# Redesigning a minibinder against a thioredoxin domain-containing protein

The surface our binder covers is a patch of loops and helices, with exposed aromatic side chains among polar and charged ones. It belongs to a thioredoxin domain-containing protein from Burkholderiales. Every structure here, and every gain, loss or tie, is estimated by computation rather than measured.

The target: MASQPASRHAPRPVSGPTSGPDSMDRRAWCRAAAALAMGAPLAAANAAGGARNMPALGEPLTLPDVPLLDGGTFRAAQAQGQVLVVYWWASWCPFCAQVTPSIQKLWRDHRAQGLQVLGLSIDQDIAAAKTYRAEHGYDFPSGWVSPALNASLPKPKGLPVTLARDRQGKVAALELGQLFPEDVEQLARFLRA

The starting binder: MKEIYEEIWSRMLRMARGKSSKEERRRLWELMLENMDDDLRDFLERRYREHRGERFEFEPFEQ

This is the structural model for those sequences.
Amino acid sequence: MASQPASRHAPRPVSGPTSGPDSMDRRAWCRAAAALAMGAPLAAANAAGGARNMPALGEPLTLPDVPLLDGGTFRAAQAQGQVLVVYWWASWCPFCAQVTPSIQKLWRDHRAQGLQVLGLSIDQDIAAAKTYRAEHGYDFPSGWVSPALNASLPKPKGLPVTLARDRQGKVAALELGQLFPEDVEQLARFLRA
Amino acid sequence: MKEIYEEIWSRMLRMARGKSSKEERRRLWELMLENMDDDLRDFLERRYREHRGERFEFEPFEQ
Repeated sequence: MASQPASRHAPRPVSGPTSGPDSMDRRAWCRAAAALAMGAPLAAANAAGGARNMPALGEPLTLPDVPLLDGGTFRAAQAQGQVLVVYWWASWCPFCAQVTPSIQKLWRDHRAQGLQVLGLSIDQDIAAAKTYRAEHGYDFPSGWVSPALNASLPKPKGLPVTLARDRQGKVAALELGQLFPEDVEQLARFLRA
Repeated sequence: MKEIYEEIWSRMLRMARGKSSKEERRRLWELMLENMDDDLRDFLERRYREHRGERFEFEPFEQ
């Protein structure tokens, strides 16, 4: 067995890492399908009354420059060509406490391959948001939802919300609420799209 | 109004301490969506600040 020419010398390389599984990750599929396939009117019970206009799948998403909690500025022009994960959160949010560690890991693991994270805190007390990040060791880029940002990209009514924008600047995923760690990791797939 | 805010906070504490079922977490999600406004956000921020010395415990998702 010569070596495991493991793909480095294969005459026809295996297509990207996503080629694998015979079956989709059921958990991610179920969440994605539920989030995306929400037909009208389960909304009629409460979601329409609670819905905010989040960006729609397949549409361009343009962001302004955003001041960051820890100093500096998210520069929208520097995010062009990257996969951008926008993550709305708050320090008091228990669902965010479960998801944010995975967002931190996603960014740290993939930032060298062109995955950018922009967190957006809805805390009104900015000092609380900063303290929360310091206490948990979170250093992914995060700003907050200022009134000016809210006018062009309104905050969601529920938290957390996780949006992925692909390298072409189009919304490729929108996830409402809790995500399992593997659901968050799957957002890296857009690096190869 | 005040009673529902306290109920939401109580449910958040149970979740943070690892004492909530999947069904209880779904109900908390629904209550937050039904009631979220600036007043609830301010209330939750104040209560969180008062309890900041008590860390919210991370619990793995149950299988």

The binder has 63 residues, so higher numbers always belong to the target. At the start, its first two helices lie against P94 and F95, its third against W92, and its tail reaches toward Q98 and F180. This design is our first running best.

## L44->F/Y48->R

Is the L44->F/Y48->R variant worse at binding than the running best? Yes, it is predicted to be worse, and we set it aside. In helix 3, L44 rests on W92, and Y48 on S91 and W92. The variant cannot be placed reliably. A bulkier neighbor and a charge in place of a ring may both suit that tryptophan poorly.

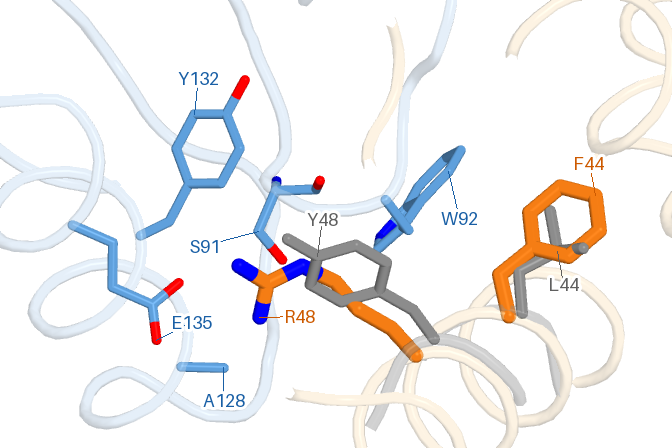
Y48->R and L44->F laid onto the earlier pose near S91, W92 and Y132, with old side chains gray, new ones orange and target residues blue. Dashes in these pictures mark polar contacts in a single prediction; only those that persist from model to model count as bonds in the text.

## M12->S/W29->Y

Does M12->S/W29->Y make this a weaker binder? No, a stronger one by prediction, and it becomes the running best. In helix 1, M12 lies against W92 and P94, whereas serine only grazes P94. In helix 2, Y29 keeps the tryptophan's contacts with F95 and G177 but gives up L159, and the binder's L33 gains K157. The smaller ring may let the helix settle better, though serine could share the credit.

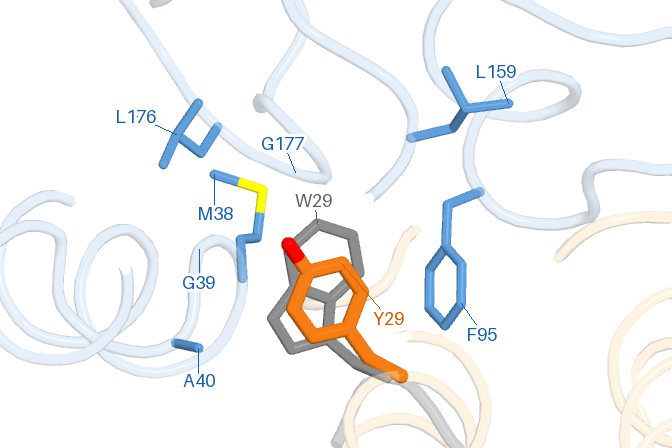
W29->Y beside the target's F95, L159 and G177.

## L33->V/R52->H

Can you tell me whether L33->V/R52->H compromises binding? Yes, severely in the prediction, so we discard it. L33 meets K157, and the loop residue R52 meets T131 and E135. Both replacements are shorter and may fall short of these partners, but no dependable complex emerges to show it.

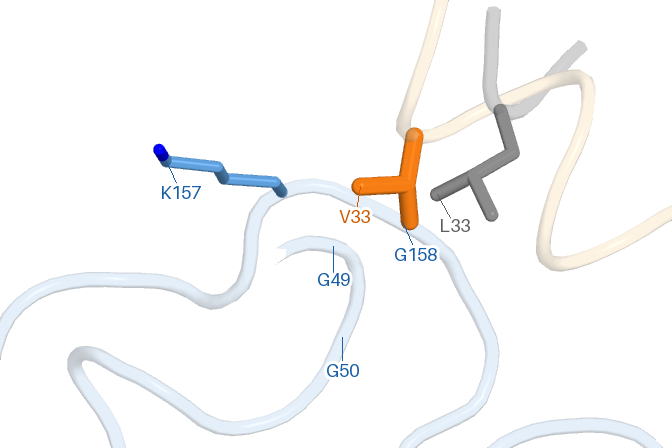
L33->V near the target's G50, K157 and G158.

## E59->R/E62->R

Is E59->R/E62->R worse at binding than the running best? Yes, it is computed to be far worse and is dropped. In the tail, E59 has a backbone hydrogen bond to Q98, and E62 brushes F180. With both charges reversed, the binder's position is uncertain. Those light contacts do not explain so large a loss.

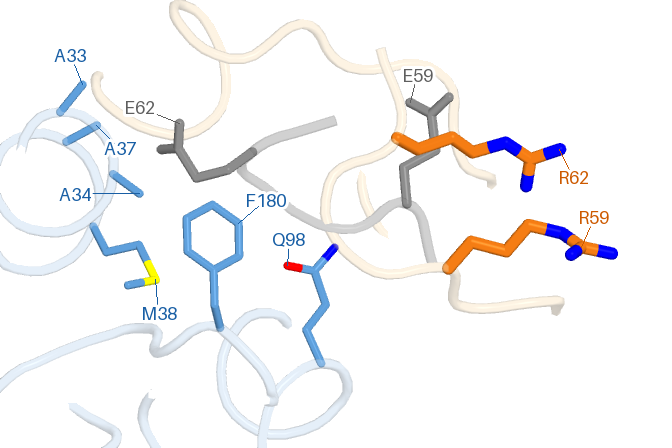
E62->R and E59->R laid onto the earlier pose near the target's Q98 and F180.

## L13->K/E62->R

Does L13->K/E62->R weaken the binder? No, predicted binding is stronger, and we carry both forward. Position 13, in helix 1, makes no lasting target contact either way, and R62 loses the glutamate's light touch on F180. The binder shifts, bringing its L33 against the target's G50. Lysine may suit an exposed position, but the contacts leave the gain largely unexplained.

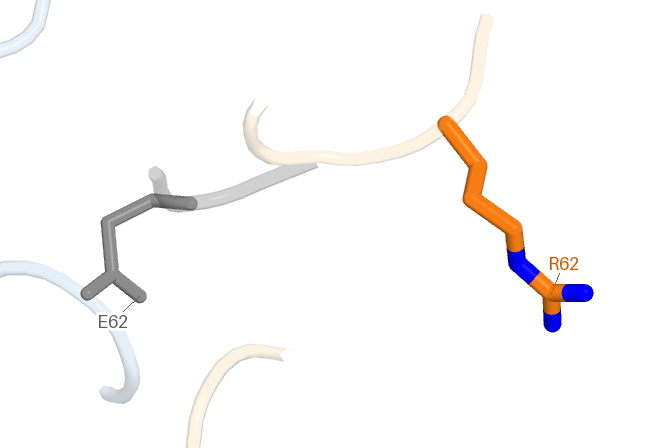
E62->R with the old binder laid onto the new pose and no target residue close enough to draw.

## M36->L/F58->P

Does M36->L/F58->P compromise binding? Yes, the computed loss is large, and the running best stands. M36, in the loop after helix 2, spans W92 and K157, while leucine reaches only W92. P58 keeps the phenylalanine's contact with Q98 and adds A97. As the binder moves, its M32 leaves W92, and its L33 leaves the target's G50 and K157. Branched leucine may fit this loop less well than flexible methionine.

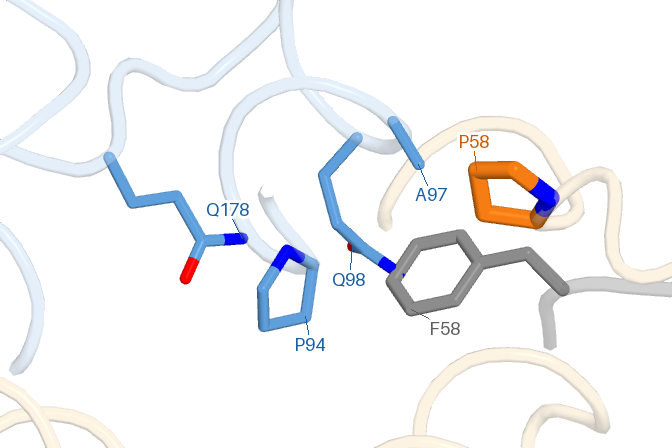
F58->P beside the target's P94, A97 and Q98.

## L44->M/E59->R

Is L44->M/E59->R a worse binder than the running best? No, it is predicted to be better and takes over. M44 lies on W92 as leucine did, perhaps adapting more easily to the ring in a shifted pose. R59 grazes Q98, where E59 by now has no lasting contact. Notice that the two tail arginines that fared badly together earlier are both present, so their effect seems to depend on context.

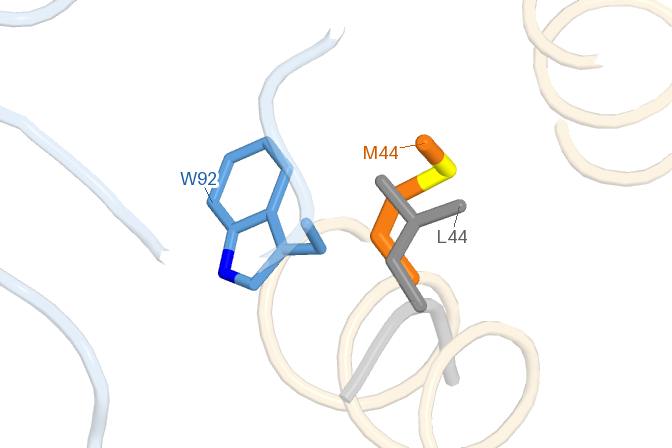
L44->M against the target's W92.

## Y29->G/R41->S

Does Y29->G/R41->S give a weaker binder? Yes, weaker in the model, so neither stays. Glycine loses G177 and scarcely reaches F95. In helix 3, R41 touches W92, I122 and the like-charged K155, while serine keeps only W92. The binder shifts and its D38 forms a salt bridge with K155, but its M15, M32 and L33 lose contacts. Lost packing probably outweighs the better charge pairing.

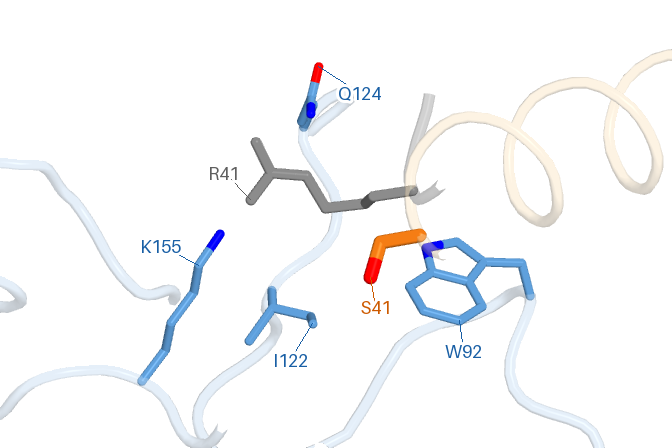
R41->S near the target's W92, I122 and K155.

## L28->V/E45->R/Y48->R

Can you say whether L28->V/E45->R/Y48->R compromises binding? Yes, heavily by prediction, and it is rejected. L28 sits on F95, and Y48 on S91, W92 and Y132. E45 hydrogen-bonds to the backbone of Q124 and D125, despite lying near acidic D123. No trustworthy placement results. Arginine might look attractive beside aspartates, but it cannot accept hydrogen bonds as glutamate does, which is one possible cause.

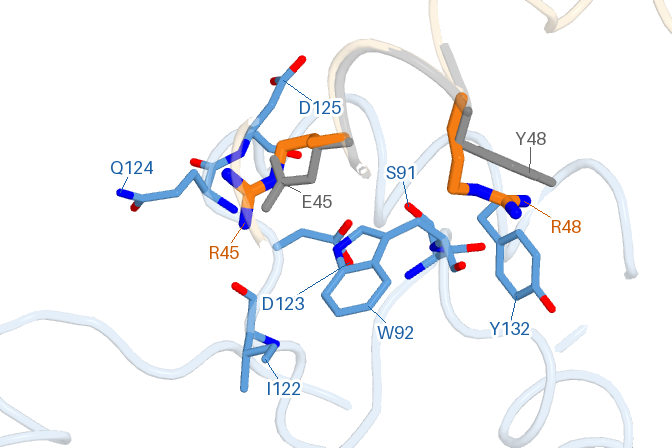
E45->R and Y48->R laid onto the earlier pose near the target's W92, D123, Q124 and D125.

## Y29->W/R59->E

Is Y29->W/R59->E, which restores two starting residues, worse than the running best? Yes, far worse by computation, so Y29 and R59 remain. Tryptophan keeps F95 and G177 and adds G158 and L159, while E59 loses the slight contact with Q98. The binder also shifts. Touching more of the target need not mean fitting it better, although either reversal could be responsible.

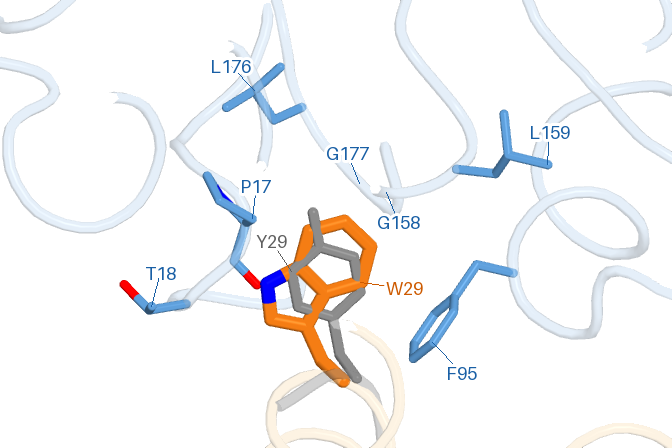
Y29->W among the target's F95, G158, L159 and G177.

## Y29->E/M32->F

Does Y29->E/M32->F make the binder weaker? Yes, much weaker is the prediction, and we leave it behind. Y29 covers F95 and G177, and M32, a turn along helix 2, fits against W92, P94 and F95. The variant finds no convincing position. Plausibly, this greasy patch disfavors a carboxylate, and a rigid ring crowds the space methionine fills.

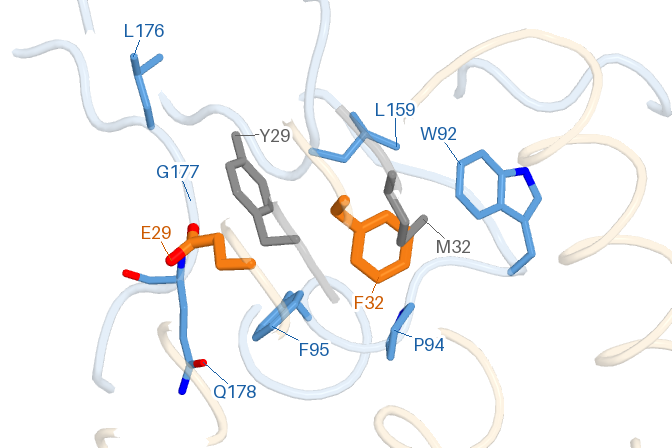
Y29->E and M32->F near the target's W92, P94, F95 and G177.

## M36->Q/P60->Q

Does M36->Q/P60->Q compromise binding? Yes, modelled binding falls sharply, and the pair is discarded. M36 touches W92 and K157, while P60 has no stable partner. The variant's complex is too uncertain to read. A polar amide may be a poor substitute for methionine, and removing proline may loosen the tail.

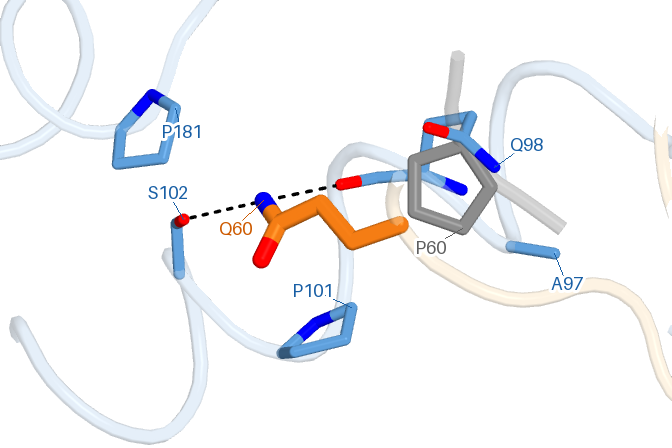
P60->Q near the target's A97, Q98 and P101.

## R25->T/R26->Q/F61->L

Is R25->T/R26->Q/F61->L worse than the running best? No, it is predicted to be about equivalent, and the running best stays. In helix 2, T25 firms up a marginal contact with F95, and Q26 newly meets the target's P41. L61 trades a light touch on Q98 for packing against F180. But the binder shifts and its M32 and M36 leave W92, so gains and losses may cancel.

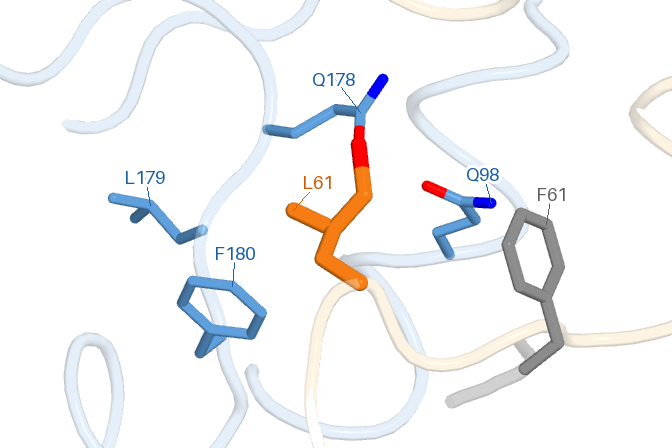
F61->L near the target's Q98, Q178 and F180, with the old binder laid onto the new pose.

## R25->G/Y29->H

Does R25->G/Y29->H leave us with a weaker binder? Yes, it is expected to be far weaker and is not kept. R25 only skims F95, while Y29 lies against F95 and G177. No reliable arrangement appears. Histidine offers a smaller, more polar ring, and glycine may destabilize the helix that presents it.

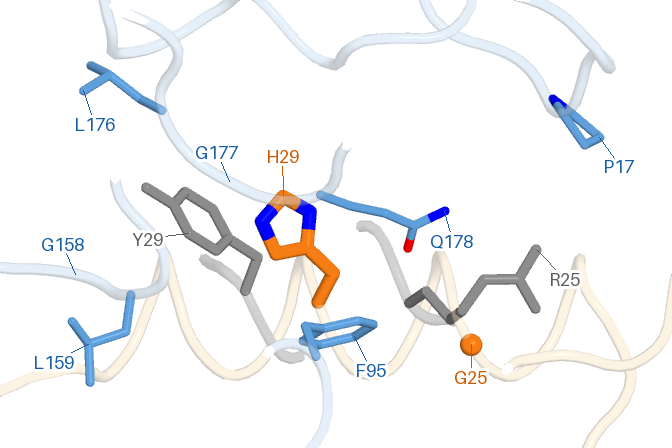
Y29->H and R25->G near the target's F95, L159 and G177.

## K22->R/D42->R/F58->P

Can you tell whether K22->R/D42->R/F58->P compromises binding? It doesn't; it strengthens predicted binding and becomes the running best. Position 22 stays clear of the target, and position 42 grazes Q124 before and after. F58 rests on A97, whereas P58 meets P101 and H136 in a shifted pose that takes the binder's M32 off W92. Proline may seat the tail better, though the arginines could contribute. Its success here points suspicion at M36->L for the earlier loss.

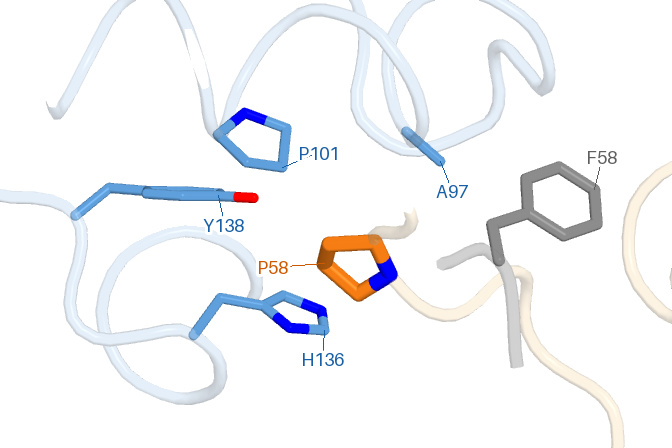
F58->P near the target's A97, P101 and H136, with the old binder laid onto the new pose.

## F43->Y/F56->P

Is F43->Y/F56->P worse at binding than the running best? Yes, it is computed to be worse, so we pass it over. Position 43 stays off the interface. F56, in the tail, covers W92, C93 and P94, and proline holds none of them. The binder moves, its D38 gaining a hydrogen bond to Q124 while its R41 and E45 lose packing. The missing ring is the likelier cause.

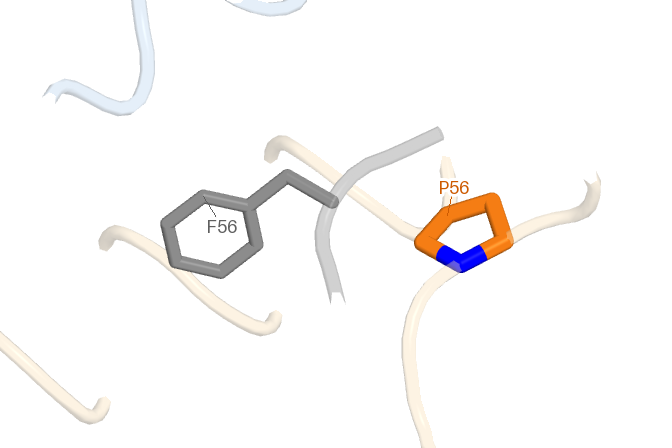
F56->P with the old binder laid onto the new pose and no target residue within drawing distance.

## M36->L/R41->V

Does M36->L/R41->V weaken the binder? Yes, greatly in the prediction, and it is dropped. L36 keeps K157 and adds W92 and G158. V41 keeps W92 and exchanges K155 for Q124, while the binder's D38 pairs with K155. Elsewhere, Y48 loses S91, F56 loses C93, and R55 loses its salt bridge with E135. Those distant losses may matter, but the contacts hardly account for the size of the drop.

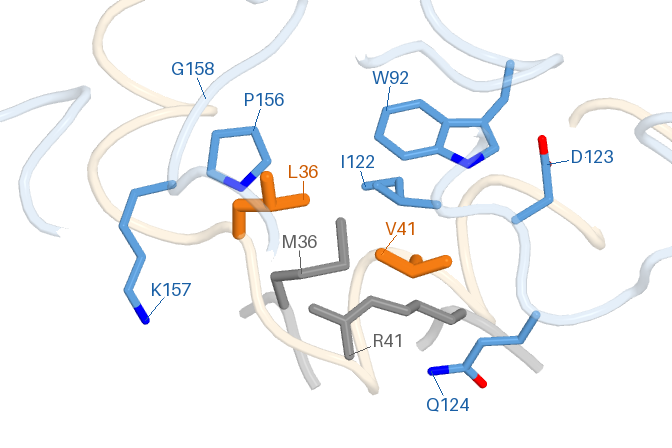
R41->V and M36->L near the target's W92, Q124, K157 and G158.

## M36->L/F56->P/E57->T

Does M36->L/F56->P/E57->T compromise binding? Yes, predicted binding is far poorer, and none is adopted. M36 touches K157, F56 covers W92, C93 and P94, and E57 brushes A97 and H136. The variant cannot be positioned with confidence. The first two changes have appeared only in losing variants, so threonine need not be at fault.

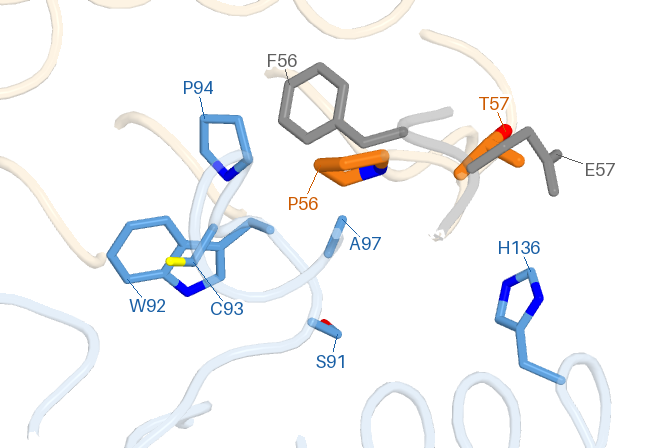
F56->P and E57->T near the target's W92, C93, P94 and H136.

## What this target wants

The best design overall comes from the K22->R/D42->R/F58->P round and also carries M12->S/L13->K/W29->Y/L44->M/E59->R/E62->R. It is predicted to bind far better than the start, with a confidently modelled interface.

Its sequence: MKEIYEEIWSRSKRMARGKSSREERRRLYELMLENMDDDLRRFMERRYREHRGERFEPRPFRQ

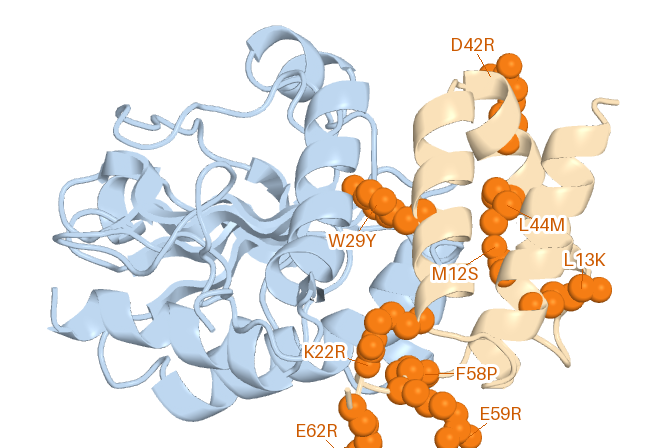
The final complex, with the target pale blue, the binder pale orange and side chains that differ from the start as orange spheres.

Since changes always came in groups, these preferences are inferences. The predictions favor nonpolar cover for the target's W92, P94 and F95. On the binder, that means flexible methionines at 15, 32 and 44, leucine at 28, and rings at 48 and 56. At 29 they favor tyrosine over tryptophan, histidine, glutamate or glycine.

Around that core, they favor the binder's L33 and M36 against K157, and a long R41 across W92 despite nearby K155. E45 supplies hydrogen bonds to the backbone of Q124 and D125, and R55 pairs with E135. In the tail, P58 and P60 rest on P101, while F61 reaches Q178 and F180.

The predictions argue against putting charges at 29 or 48, replacing M36, shortening L33 or R41, reversing the charge of E45, or placing proline at 56. Added positive charge is tolerated at the margins, but its effect depends on the rest of the design.